# Designing a minibinder for a Leptospira PilZ domain-containing protein

Target, a PilZ domain-containing protein from Leptospira: MADSKQSIFSDSYSKYGGAKQKRKDARVKLDVPCTVELVKTKTGPVTGHLSDLGTGGLAFQTTAIFYEGDHVKIQFSLNQNPLEIMGTVHRTAGKTTSVIFKPLAASEHQIVQEFIHKHYFDPKLKK

Starting binder: NEYYGFQEIRNLDVNDPKFREKAEKLLDRVEKLIEKVEKEMKKEPTEELEELDNVLYAAYDYLEYELEKQ

The two are predicted to dock like this:
């Protein structure tokens, strides 16, 4: 069996069975400047502020209008680590736009994961 | 008291030769706690339960990520 199919019949059990749920990602509330740009349209970047962040997505606030399904590139920094993340607009509500990430590269995932971990488990942040 | 009983996570050392064993046990415990918290949230959601749920998912995500690197 090919590597991608080796689990389909014996081990995968047709695992999709509708009951498989996407695991909830932890989110950190924050207020970090960002720029957001539509990938396939040359309208130029707009500014905003992240309002929450997880490893699977984020939300940001801006006066610009985005629509569900828009492919966006989002740039911001975490602890002086610049990030450039691709995603798709999932929902908009008021000035808040939610984005689901294209799967993060390992280095990006590590930066975001460590930021979230420090937020919740760093003793210095309990003050 | 804002401590959620996750001192084990803060004390967990990825270089510990027993890291995998400790992390797997903690992951199982975290998963069970998520189930309990979410059941209580369905009965009576509170800000405290929502924050605990989020903290538990942060712990779950961290443990799963570190275990995959092993």
């Amino acid at each position: 069996m090919a590597d991608s199919k080796q689990s389909i019949f014996s081990d995968s059990y047709s695992k999709y069975g509708g009951a498989k749920q996407k695991r909830k990602d932890a989110r950190v509330k924050l207020d970090v400047p960002c720029t957001v740009e539509l990938v396939k349209t040359k309208t130029g970047p707009v500014t905003g502020h992240l309002s929450d962040l997880g490893t699977g997505g984020l939300a940001f606030q801006t006066t610009a209008i985005f629509y569900e399904g828009d492919h966006v590139k989002i740039q911001f920094s975490l602890n002086q680590n610049p990030l450039e993340i691709m995603g798709t607009v999932h929902r908009t509500a008021g000035k808040t736009t939610s984005v689901i990430f294209k799967p993060l590269a390992a280095s990006e995932h590590q930066i975001v994961q460590e930021f979230i971990h420090k937020h919740y488990f760093d003793p210095k942040l309990k003050k | 008291n804002e401590y959620y009983g996750f001192q084990e996570i803060r004390n967990l050392d990825v270089n510990d030769p027993k890291f995998r064993e400790k992390a797997e046990k903690l992951l199982d415990r975290v998963e069970k706690l998520i189930e309990k918290v979410e059941k209580e949230m369905k009965k009576e959601p509170t800000e405290e339960l929502e924050e605990l749920d989020n903290v538990l998912y942060a712990a779950y995500d961290y443990l799963e990520y570190e275990l995959e690197k092993q």

All structures and binding effects described here are computed, not measured.

## Helices 1 and 3 against the target's helix

The first mutant is Tyr65Phe, on binder helix 3, where the tyrosine rests against the target's His109, Gln110 and Gln113. Predicted affinity is essentially unchanged, and the starting design is kept. Phenylalanine touches the same residues, suggesting that the hydroxyl adds little.

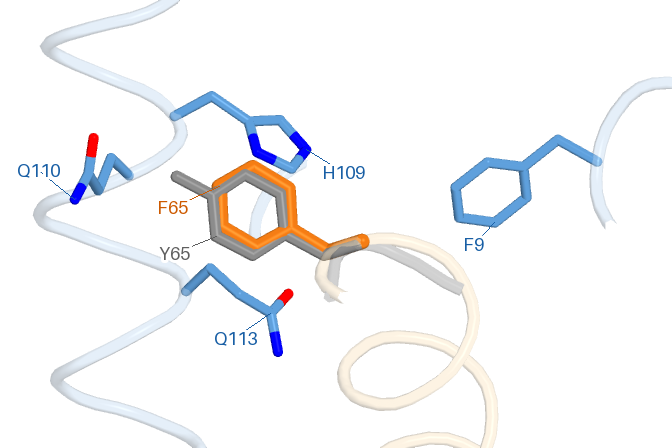
Tyr65Phe near target His109, Gln110 and Gln113, with the old side chain gray, the new one orange and the target's residues blue. These views use one predicted model apiece and draw its polar contacts as dashes; the text counts only contacts that most of the models share.

Ala59Phe enlarges a helix 3 residue that contacts the target's Phe121. The calculation disfavors it, and the replacement is dropped. No reliable binding arrangement emerges, perhaps because a second ring cannot fit where a methyl group sits.

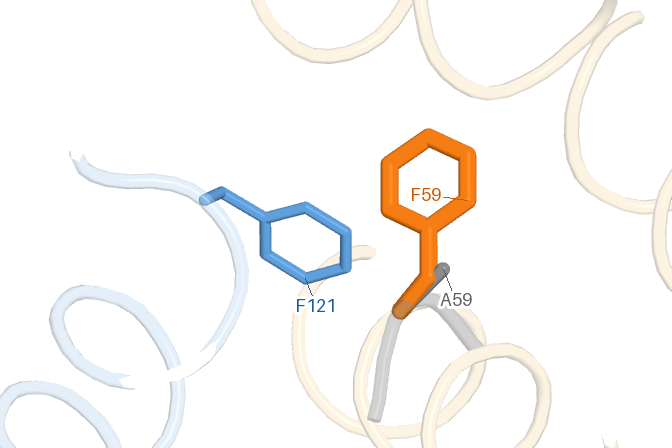
Ala59Phe beside target Phe121.

Ala59Arg puts a long, charged side chain at that same contact. This is a predicted loss, so alanine stays. The binder's placement is again uncertain; both results suggest a tight space suited to a small residue.

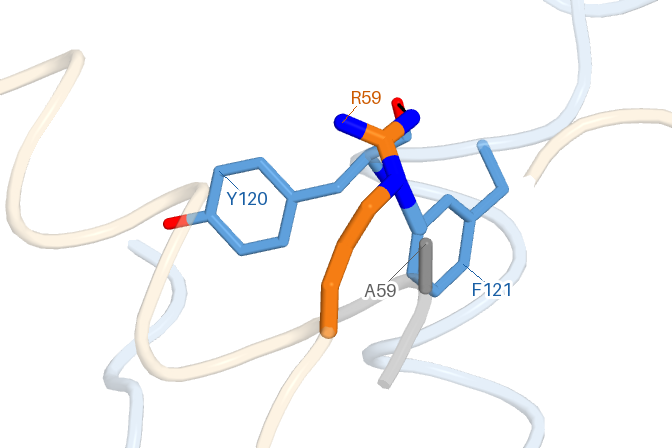
Ala59Arg with target Tyr120 and Phe121.

The binder's neighboring Ala58 lies against target Tyr120 and Phe121. With Ala58Gly, predicted affinity decreases, and the mutant is discarded. The complex cannot be modelled with confidence. Glycine removes the methyl group and tends to destabilize helices, and either effect could be responsible.

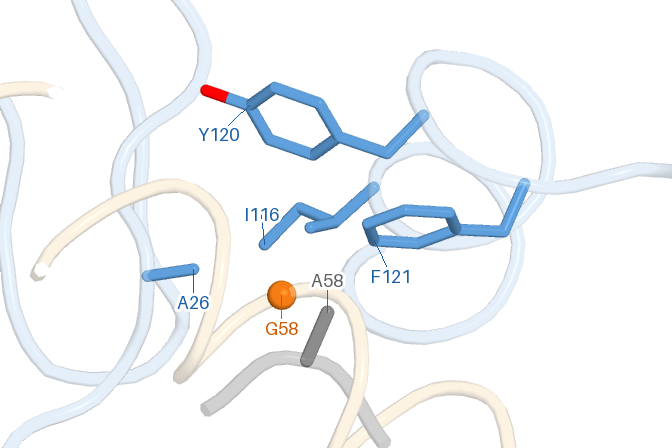
Ala58Gly among target Ala26, Ile116, Tyr120 and Phe121.

Ile9Ser changes a helix 1 residue that also meets target Phe121. It is disfavored by the calculation and set aside. The model gives no dependable arrangement, plausibly because a small polar side chain cannot cover the ring as isoleucine does.

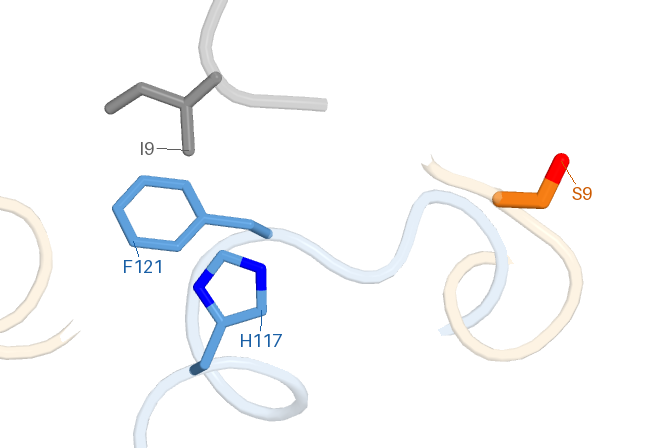
Ile9Ser near target His117 and Phe121.

Back on helix 3, Tyr62Glu replaces a ring lying against target His117 with a carboxylate. A predicted loss follows, leaving the starting design as the best so far. The mutant's position on the target is unresolved, though lost aromatic packing is a likely cause.

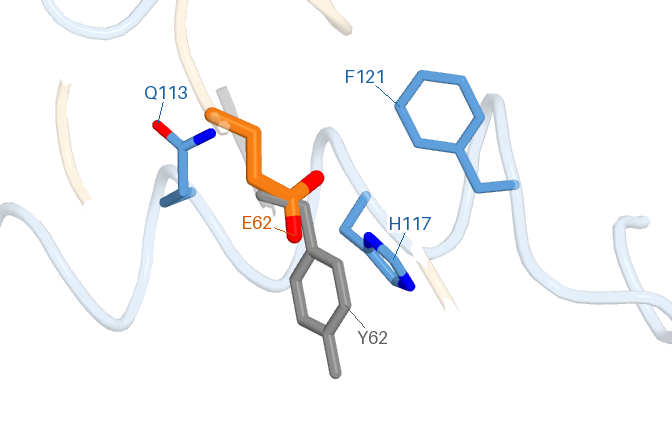
Tyr62Glu with target Gln113, His117 and Phe121.

## The target's basic loop and its surroundings

One mutant combines Gln7Glu, Glu31Asp, Val55Ile and Tyr57Trp. Binder Gln7 (helix 1) and Glu31 (helix 2) have no lasting target contacts. On helix 3, Val55 touches target Tyr120 and Phe121, while Tyr57 lies along target Arg23, Lys24 and Ala26.

The calculation favors the combination, and all four replacements enter the best design so far. The binder shifts: Ile55 keeps both aromatic partners, Trp57 keeps Arg23 and Lys24 but leaves Ala26, and positions 7 and 31 still lack steady partners. Larger nonpolar surfaces may pack better, but no single replacement can be credited.

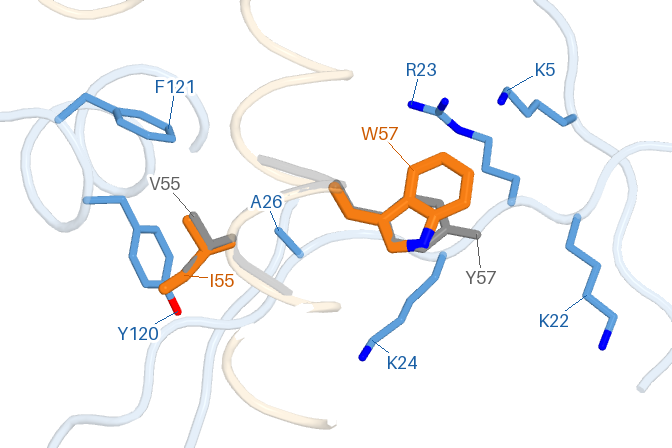
Tyr57Trp and Val55Ile with target Arg23, Lys24, Ala26, Tyr120 and Phe121.

Asp61Ser alters a helix 3 residue that forms a salt bridge with target Arg23 but also sits near the negative target Asp25. Predicted affinity increases, and serine is carried forward. The binder moves, and Ser61 hydrogen-bonds to Arg23. A neutral hydroxyl probably preserves a polar link while relieving the repulsion.

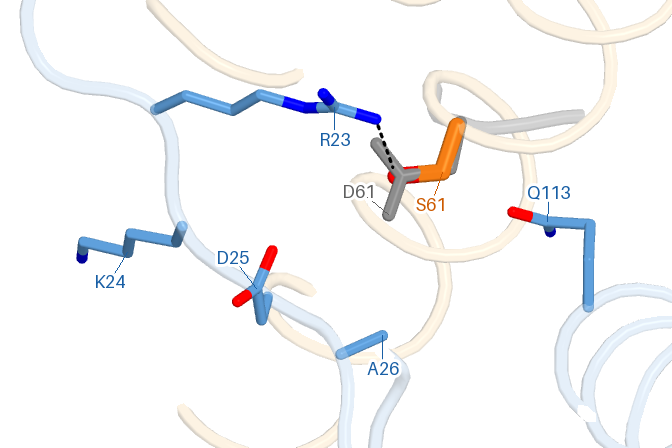
Asp61Ser beside target Arg23, Lys24, Asp25 and Gln113.

Glu35Asp shortens a helix 2 side chain with no steady target partner. The calculation is indifferent, so glutamate remains. Asp35 forms a salt bridge with target Lys20 in a shifted complex, showing that a new contact need not bring a predicted gain.

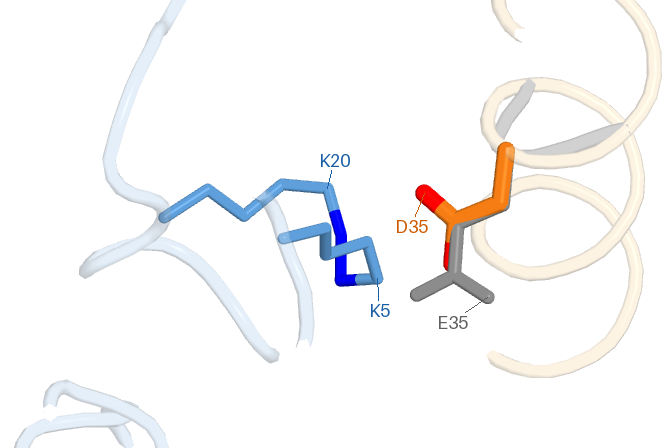
Glu35Asp with target Lys5 and Lys20.

## Around Arg23, His117 and Phe121 of the target

Tyr62Arg puts a positive charge in place of the binder ring that meets target His117. The predicted loss is large, and tyrosine is retained. No trustworthy complex is found. Since both charges fare worse here, the site probably needs the ring's shape and packing.

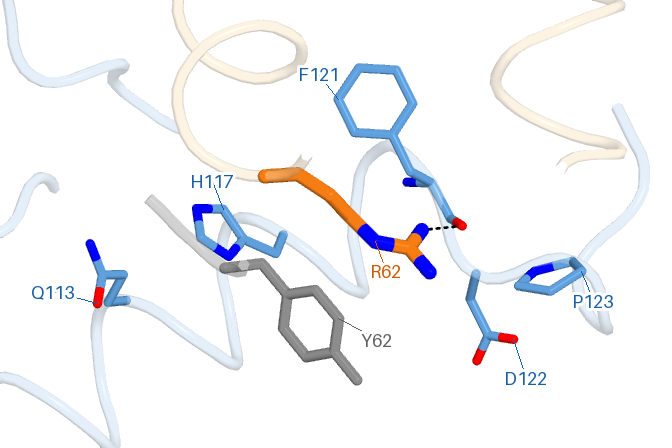
Tyr62Arg near target Gln113, His117 and Phe121.

Glu64Ala removes the helix 3 carboxylate that pairs with target Arg23. Predicted affinity decreases, and the replacement is not kept. The binder shifts and alanine only grazes Arg23. Unlike the acid at position 61, this one appears worth having.

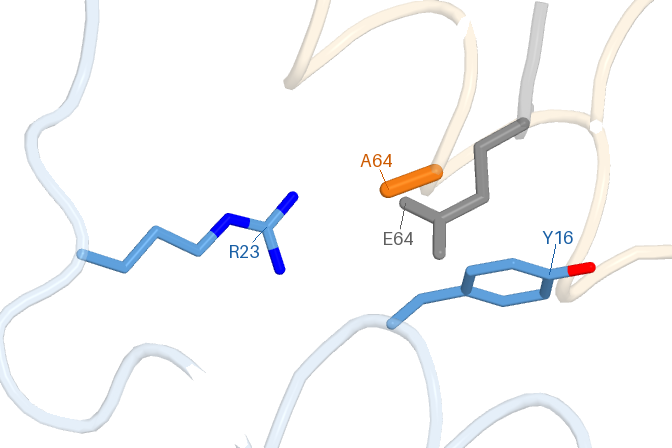
Glu64Ala with target Tyr16 and Arg23.

On helix 1, Arg10 now lies against target Phe121 and Pro123. Its replacement, Arg10Ile, is disfavored by the calculation and goes no further. Isoleucine touches the same two residues after the binder repositions, so the contacts do not explain the result.

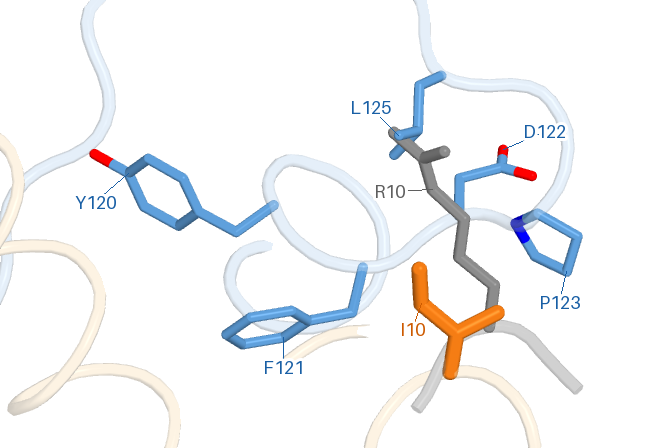
Arg10Ile with target Tyr120, Phe121 and Pro123.

## Helices 2 and 3 across the interface

Another mutant joins Glu35Arg and Glu38Asn on helix 2 with Ile55Met and Ser61Ala on helix 3. Beforehand, Glu35 has no steady partner, Glu38 pairs with target Lys24, Ile55 touches target Tyr120 and Phe121, and Ser61 hydrogen-bonds to target Arg23. Together they give a predicted loss, and none is adopted.

In the shifted complex, Arg35 bonds to the backbone of target Ala19 and touches Gln21, while Met55 keeps both aromatic partners. Asn38 and Ala61 merely brush target Gln21 and Gln113, respectively. Binder Leu27 gains contact with target Tyr16, and binder Asp31 and Trp57 with Gln21, but Asp31 loses a salt bridge to target Lys20. The lost polar links may outweigh the additions, though the individual effects cannot be separated.

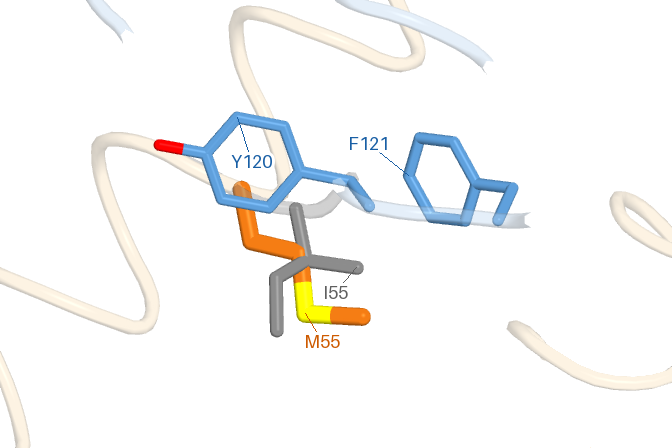
Ile55Met against target Tyr120 and Phe121.

Glu66Arg reverses the charge of a helix 3 residue close to the target's Glu114. It is favored by the calculation and joins the best design so far. Arg66 has no steady partner, so relief of repulsion is the likelier reason. The binder also resettles: Arg10 hydrogen-bonds to the backbone of target Tyr120, and both Ser61 and the Tyr62 backbone bond to target His117. Meanwhile, Ile55 leaves target Phe121, and Tyr65 leaves target Gln110 and Gln113.

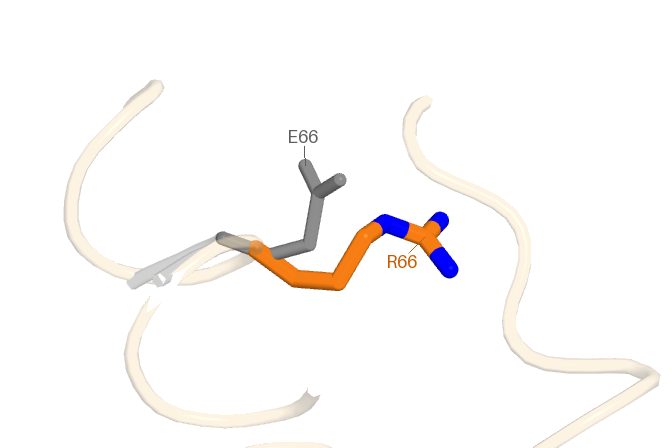
Glu66Arg, with no target residue close enough to be drawn.

Tyr60Leu replaces a helix 3 ring that rests on target Arg23. The result is a predicted gain, and leucine is carried forward. It contacts target Tyr16 instead, whose aromatic face may suit a compact hydrophobic partner.

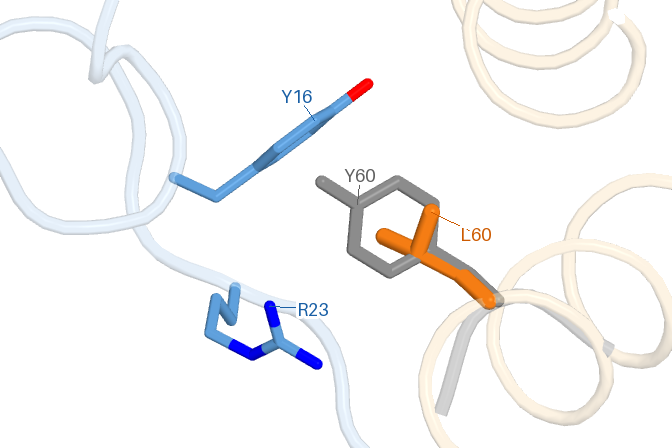
Tyr60Leu with target Tyr16 and Arg23.

Glu38Gln neutralizes a helix 2 residue that hydrogen-bonds to target Gln21 and forms a salt bridge with target Lys24. Predicted affinity decreases, so glutamate stays. Gln38 holds neither partner, although binder Leu67 gains contact with target Phe9. As the two side chains are similar in size, the charge probably matters.

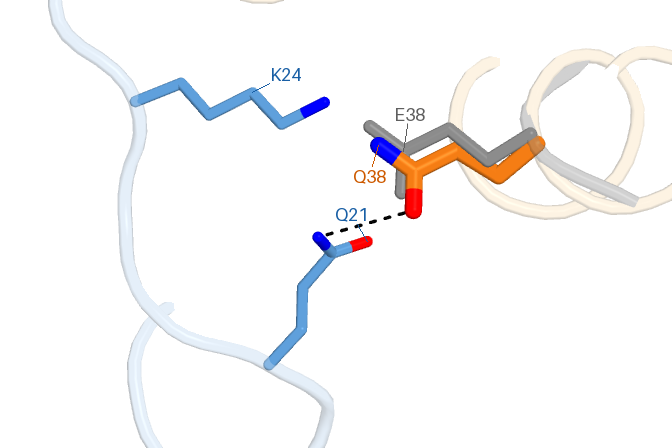
Glu38Gln beside target Gln21 and Lys24.

## The resulting interface

The best design overall carries Gln7Glu, Glu31Asp, Val55Ile, Tyr57Trp, Tyr60Leu, Asp61Ser and Glu66Arg. The calculation strongly favors it over the start and models its interface with confidence.

Final binder: NEYYGFEEIRNLDVNDPKFREKAEKLLDRVDKLIEKVEKEMKKEPTEELEELDNILWAALSYLEYRLEKQ

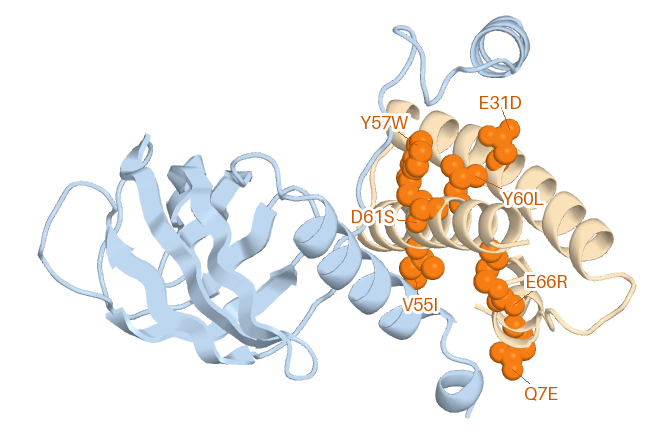
The whole final complex, with the target pale blue, the binder pale orange and side chains that differ from the start as orange spheres.

## What this target wants from a binder

The predictions favor close packing around target Tyr120 and Phe121. Binder Phe6, Ile9, Arg10, Ala58, Ala59 and Tyr62 surround Phe121, while Asn54, Ile55 and Ala58 meet Tyr120. Alanine suits positions 58 and 59, a hydrophobic side chain suits 9, and arginine is preferred to isoleucine at 10. Target His117 is best served by tyrosine at 62, with a small, neutral hydrogen-bonding residue at 61.

Along the target's basic loop, the predictions favor acids at binder position 38, facing Lys24, and at 64, facing Arg23. Binder Asp53 also pairs with Lys24, though it is never varied. Leucine at 60 covers target Tyr16 alongside Trp57, whose own contribution is not isolated.

The calculation argues against bulk at binder position 59, glycine at 58, serine at 9, a charge in place of the ring at 62, and removal of the acids at 38 and 64. It also disfavors acids at 61 and 66, where they approach the target's own Asp25 and Glu114.